# Reading a nanobody interface on cytochrome b

An isoleucine on a helix sits at the heart of this site, a greasy side chain with acidic residues and loops nearby. The target is cytochrome b from the Rhizobium/Agrobacterium group, possibly just one domain of it, and the binder is a nanobody. Every structure and outcome here is a computer prediction, untested by experiment.

Target sequence: METVVYGFQISPDFDDEFVFAATQERCQEECVQHRNDILTSSDQYGAHNPLGAMAIYRFTLKSLSTNELLTVLNDEHLDLLKNAVVERKLVAVVAE

Starting nanobody: QVQLQESGGGLVQAGGSLRLSCAVSGSVSRPVIMDWYRQAPGKQRELVASLISSSNPSYADSVKGRFTITRDNAKNTVYLQMNSLKPEDTAVYYCHAVRYTYRRGYSPENYWGQGTQVTVSS

Computed backbone of the complex, before any changes:
């Protein structure tokens, strides 16, 4: 049985680092909150930098073998991209 | 553990140039925001340049047109190119980074380097 999760880019510059959520709606809400946190931090300088668009992907995960699960569990970041993802589809973009 | 190490500071004549580097180590998760601050003797620490996305840097008015911040994501390093240096640029320069991780409840994590001295003589 395959599992689906959603992930947003943590930075518009990174195509290999995401924050995951169980639904597209929740993922988009968390992406919006994350973007606001970045802009608030940047705003303390009096600068209002445009923040690039961040993609929302739907990830399909394979069932993990015991060895694969141990690899994920022992990884500092629990890296699903390396160990579990069989498909990634762009489903939304969050922009200002 | 994220560690920031600045390098490239030193003594330079007015009108000269320096390039500061800040290497980020100790984490597989890259900081989203990378900044340079400076602190001159007897003054408060002030922001010099900020980089969120490689194409959208921002600068303090006092350094616009003279300083350039860039980022090499492959090396996880940020640079500050400082041209047309003035005695007023004399300060300790600090690298600052903001990391976001899911493991810490969505709070930003701030990291600072130890600083590198830049001295501009007249």
């Amino acid at each position: 049985m395959e599992t689906v999760v959603y992930g947003f880019q943590i930075s518009p510059d990174f195509d290999d680092e995401f924050v995951f959520a169980a639904t597209q709606e929740r993922c988009q809400e968390e992406c919006v909150q994350h973007r606001n946190d970045i802009l608030t931090s940047s705003d303390q300088y009096g600068a209002h930098n445009p923040l690039g668009a961040m993609a929302i992907y739907r990830f399909t995960l394979k069932s993990l073998s015991t060895n694969e699960l141990l690899t994920v569990l022992n990884d500092e970041h629990l890296d699903l991209l390396k160990n579990a993802v069989v498909e990634r589809k762009l489903v939304a973009v969050v922009a200002e | 553990q994220v560690q920031l190490q600045e390098s490239g500071g030193g003594l330079v004549q007015a009108g000269g140039s320096l390039r500061l580097s800040c290497a980020v180590s100790g984490s597989v998760s890259r900081p989203v925001i990378m900044d340079w601050y400076r602190q001159a003797p007897g003054k408060q620490r002030e922001l010099v340049a900020s980089l969120i996305s490689s194409s959208n840097p921002s600068y303090a008015d006092s350094v616009k047109g003279r300083f350039t911040i860039t980022r090499d994501n492959a090396k996880n390093t940020v640079y500050l190119q400082m041209n047309s240096l003035k005695p007023e640029d004399t300060a300790v320069y600090y690298c600052h980074a903001v990391r976001y991780t899911y493991r810490r409840g969505y709070s930003p994590e701030n990291y600072w380097g130890q600083g590198t001295q830049v001295t501009v003589s007249s």

Numbering runs sequentially along each chain, without an antibody scheme. The isoleucine is target I38, and all three CDR loops of the nanobody reach it. Each round changes the parent, meaning the best design so far.

## The CDR loops around the helix

What happens with Y to I at position 102, where the CDR3 tyrosine rests on target V19? The design scores level with the parent, which stays. I102 makes no lasting contact, suggesting that the tyrosine's hold on this strand contributes little here.

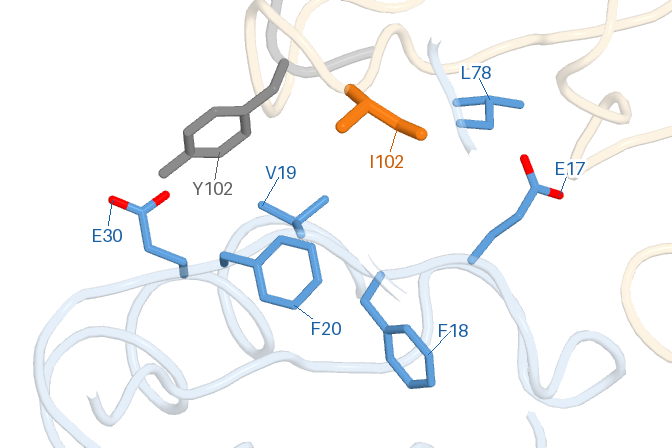
Y to I at position 102 near target V19 and E30, with the old side chain gray, the new one orange and target residues blue. Only one of the repeated predictions is pictured each time, with dashes for its possible hydrogen bonds; the text counts only contacts that most of the models share.

How about R to I at position 30 with I to A at position 52? In CDR1, R30 lies against target F14 and forms salt bridges with D16 and E17, while I52 in CDR2 touches target I38. The pair scores below the parent and yields no reliable pose. Losing either the charge pairing or the hydrophobic contact could be responsible.

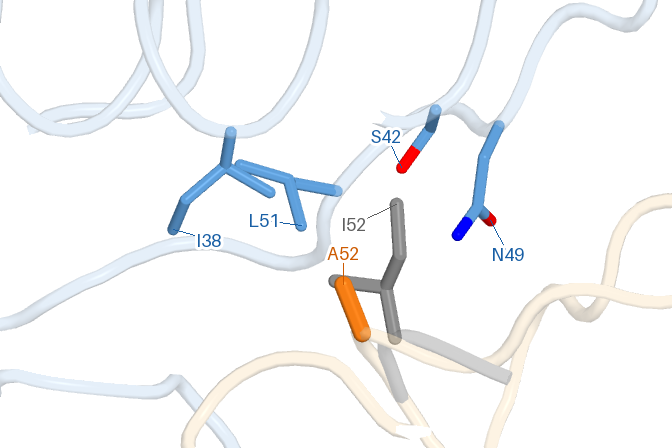
I to A at position 52, with target I38, S42, N49 and L51.

What follows from S to G at position 29 and Y to R at position 106? S29 in CDR1 only grazes target E17, and Y106 in CDR3 brushes target E30 and D37. This design scores above the parent and replaces it.

G29 has no steady contact, but R106 forms a salt bridge with target D37 and both packs against and hydrogen bonds to Q33. Binder Y102 gains a hydrogen bond to target H34, while binder R30 loses its backbone bond to E17. A positive charge beside an acidic helix is a plausible explanation, though the glycine may contribute.

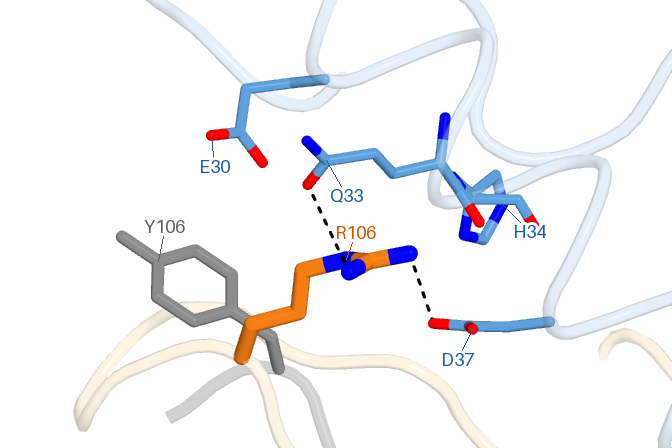
Y to R at position 106, with target E30, Q33, H34 and D37.

What do S to T at position 54 and Y to W at position 100 do? S54 in CDR2 hydrogen bonds to target D13, including through the backbone, and Y100 in CDR3 covers target I10, H34 and I38. The result scores about even, so the parent stays. T54 keeps a bond to D13 but loses the backbone one, and W100 trades I10 for D37 and S41. The helix seems to accept a larger ring, although gains and losses may cancel.

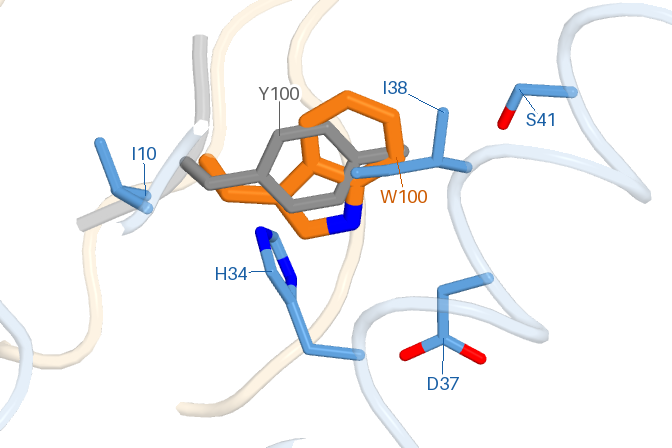
Y to W at position 100, with target I10, H34, D37, I38 and S41.

## The F14 loop and the helix face

How does the design take R to W at position 30 and S to F at position 53? R30 pairs with target D16 and E17 beside F14, and S53 in CDR2 skims target P12 and D13. It scores below the parent.

W30 keeps F14 but cannot form salt bridges. F53 reaches target S11, P12, I38, L51 and M54, while binder V32 loses I10 and S11, and binder Y100 loses H34. The new packing may come at the expense of charge pairing and the neighbours' fit.

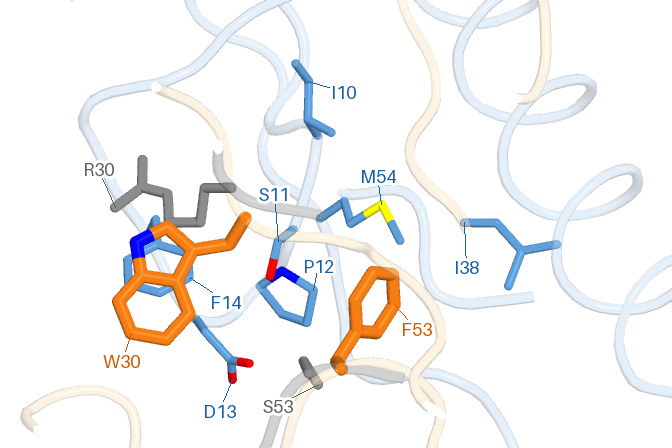
S to F at position 53 and R to W at position 30, with target S11, P12, F14, I38 and M54.

What about Y to G at position 100 with R to L at position 106? Y100 rests on target I10, H34 and I38, and R106 engages Q33 and D37. This scores far below the parent, with no dependable pose. Removing both a ring and a salt bridge probably leaves CDR3 little grip on the helix.

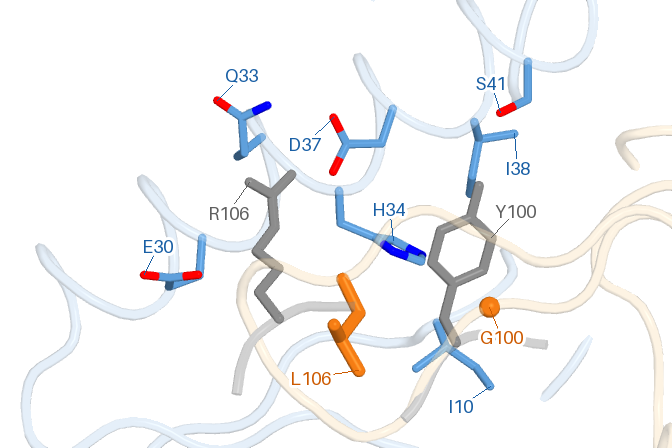
Y to G at position 100 and R to L at position 106, with target Q33, H34, D37 and I38.

Where do I to Y at position 33 and S to D at position 50 lead? I33 in CDR1 sits against target I38, and S50 in CDR2 just reaches target S42. The design scores far below the parent, and its placement is uncertain. Tyrosine might crowd the helix, or aspartate might be unwelcome on an already acidic surface.

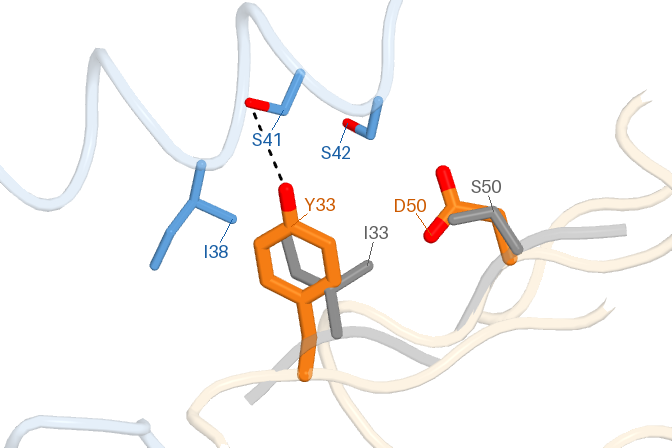
I to Y at position 33 and S to D at position 50, with target I38, S41 and S42.

What comes of S to M at position 53 and R to I at position 103? S53 lightly touches target P12 and D13, while R103 in CDR3 has no regular partner. The pair scores below the parent.

I103 also finds no partner. M53 packs against target S11, P12, L51 and M54, but the binder loses contacts from R30 to E17, V32 to S11 and I33 to I38. As with phenylalanine, bulk at position 53 may unsettle CDR1, though neither replacement is tested alone.

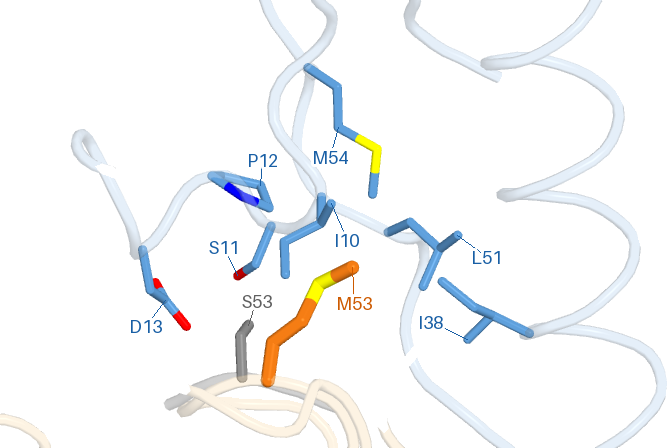
S to M at position 53, with target S11, P12, L51 and M54.

## CDR2 and the middle of the interface

Does I to L at position 52 matter, where the binder's isoleucine now touches target I38 and L51? It scores below the parent. L52 keeps both partners and adds N49, so the contacts do not explain the drop. The two side chains are the same size, which suggests that isoleucine's branching near the backbone fits better.

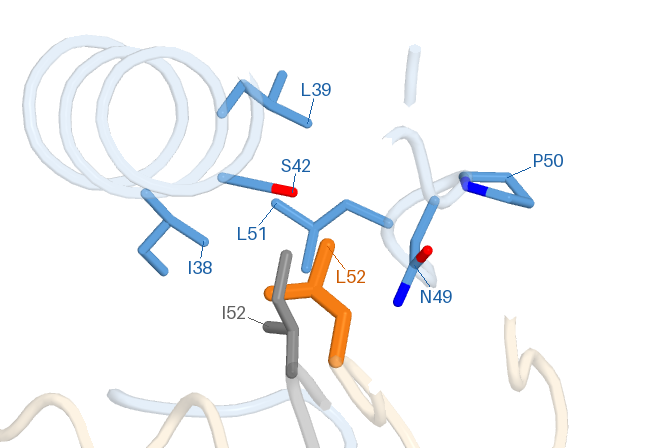
I to L at position 52, with target I38, N49 and L51.

And V to I at position 98, a CDR3 residue with no consistent target contact? The design scores on a par with the parent, which is kept. I98 only grazes target S41, probably too lightly to matter.

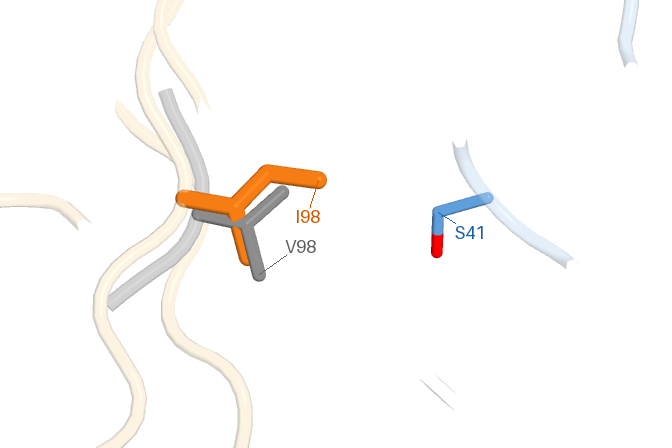
V to I at position 98, with target S41.

What is the effect of R to G at position 30 with S to I at position 58? R30 contacts target F14, D16 and E17, and S58 in CDR2 brushes target N49. This scores far below the parent, without a trustworthy pose. Every design lacking R30 has fallen behind, which points to the arginine, although each carries a second change.

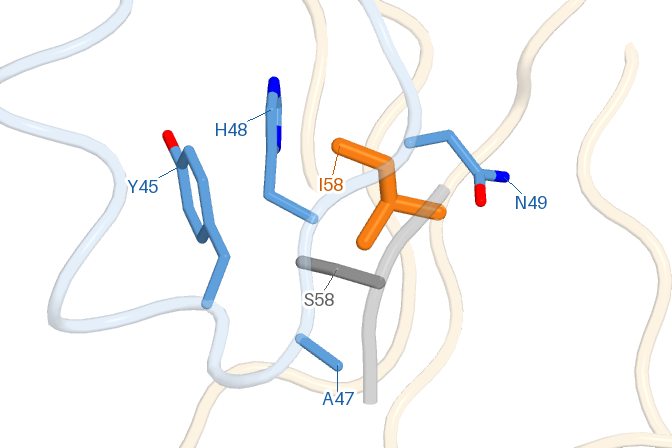
S to I at position 58, with target Y45, A47, H48 and N49.

How do N to I at position 56 and R to Y at position 103 fare? N56 in CDR2 skims target N49, P50 and L51, and R103 has no stable contact. They score below the parent. I56 packs on P50, and Y103 remains unengaged. The contacts offer no clear cause, though this target loop may prefer a polar neighbour.

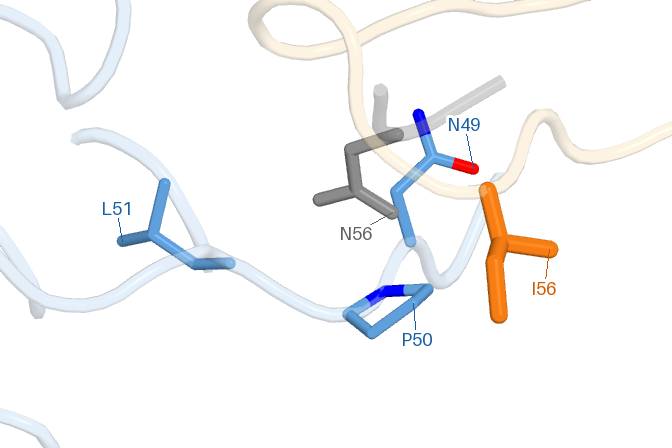
N to I at position 56, with target N49, P50 and L51.

What if V to L at position 32 accompanies N to L at position 56? V32 in CDR1 nestles against target I10, S11 and I38, while N56 lies loosely along the P50 loop. The design scores below the parent. L32 loses I10, and L56 merely brushes target H48 and N49. Leucine may fit valine's space poorly, or a hydrophobic residue at position 56 may again carry a cost.

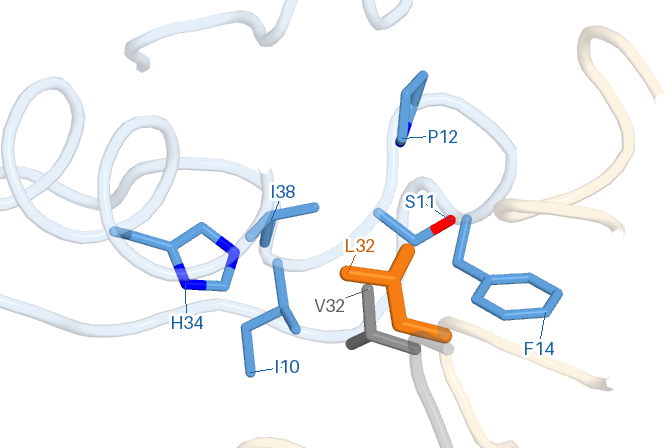
V to L at position 32, with target I10, S11 and I38.

## The H34 patch and the rim

What results from Y to T at position 100 and R to K at position 103? Y100 spans target I10, H34 and I38, whereas R103 holds nothing steadily. The pair scores far below the parent, and no convincing pose emerges. Since lysine keeps the charge, the lost ring is the likelier cause.

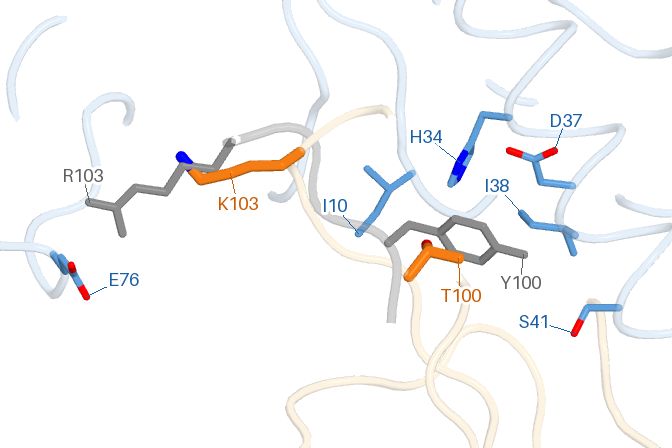
Y to T at position 100 and R to K at position 103, with target I10, H34, I38 and E76.

How about V to Y at position 32 with Y to D at position 100? Both original residues touch target I10 and I38. This scores far below the parent, again with no secure placement. Aspartate would put a negative charge near target D37, and tyrosine may overfill valine's space.

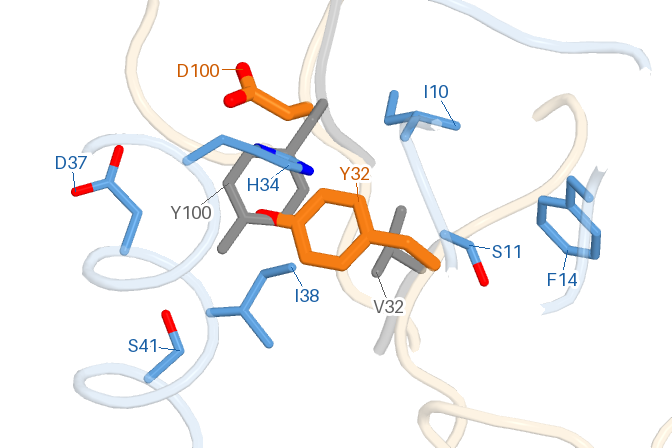
V to Y at position 32 and Y to D at position 100, with target I10, H34, D37 and I38.

What happens with Y to F at both positions 100 and 102? Y100 lies on target I10, H34 and I38, and Y102 touches V19 and hydrogen bonds to H34. The design scores above the parent and takes its place.

F100 packs on H34, D37 and I38, and F102 keeps V19 without the hydrogen bond. Binder R30 regains its backbone bond to E17, and binder I33 adds target S41 and S42. Rings without hydroxyls may settle more easily on this partly hydrophobic patch, but neither change can be credited alone.

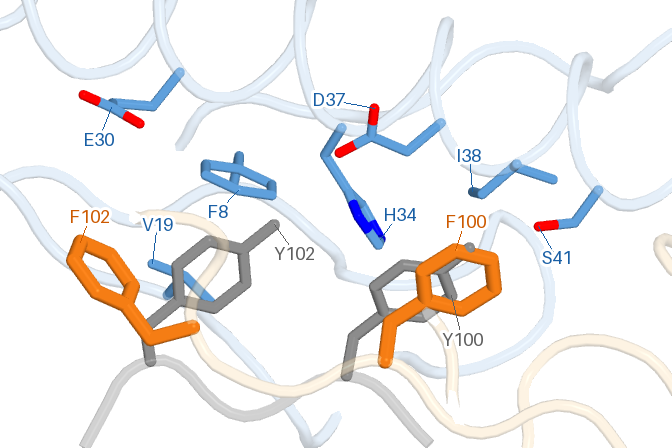
Y to F at positions 100 and 102, with target F8, V19, H34, D37 and I38.

What does P to T at position 57 do, where the CDR2 proline just grazes target N49? It scores above the parent and is carried forward.

T57 itself only brushes target Q44 and N49, but the framework contacts shift. Binder Y37 trades packing on target Y45 for a hydrogen bond to D43. Binder L47 leaves target A47, packs on D43 and gains a backbone hydrogen bond to Y45. Removing proline's rigid ring may let this edge of the nanobody settle against the target loop.

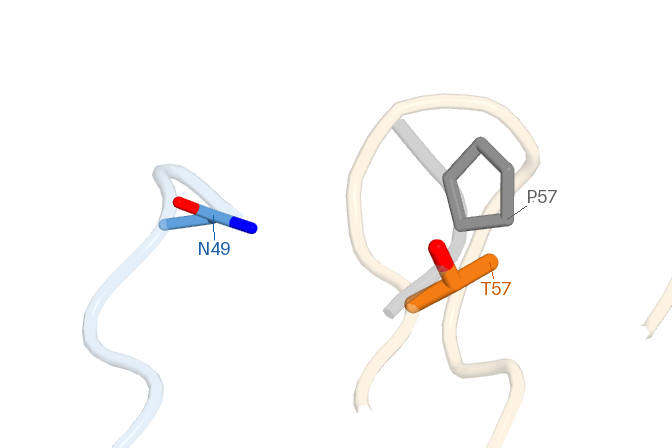
P to T at position 57, with target N49.

## What this target wants

The best design carries G29, T57, F100, F102 and R106. It scores far above the start, with a confidently predicted interface.

Final nanobody: QVQLQESGGGLVQAGGSLRLSCAVSGSVGRPVIMDWYRQAPGKQRELVASLISSSNTSYADSVKGRFTITRDNAKNTVYLQMNSLKPEDTAVYYCHAVRFTFRRGRSPENYWGQGTQVTVSS

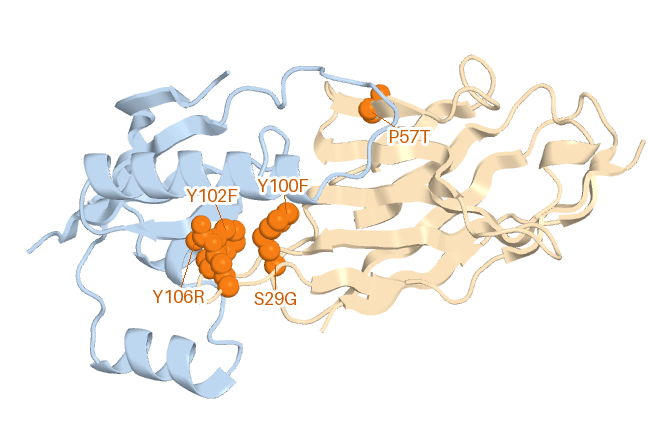
The final complex, with the target pale blue, the binder pale orange and side chains that differ from the start shown as orange spheres.

The predictions favor compact, branched hydrophobic residues around target I38, supplied by binder V32, I33 and I52. They favor an aromatic ring at position 100 over target H34 and I38. The best design has phenylalanine there and at position 102, where it reaches target F8, I10, V19 and H34.

Positive charges flank this core, with binder R30 facing target D16 and E17, and binder R106 facing E30 and D37. In CDR2, the favored design uses small polar residues: S53 by target P12, S54 bonded to D13, and N56 bonded to Q44 and the backbone of N49 and P50. Threonine is preferred to proline at position 57.

The predictions argue against leucine at position 52. Less firmly, because those changes come in pairs, they argue against losing either flanking arginine or the ring at 100, adding bulk at 32, 33 or 53, making 56 hydrophobic, or placing aspartate beside the acidic helix.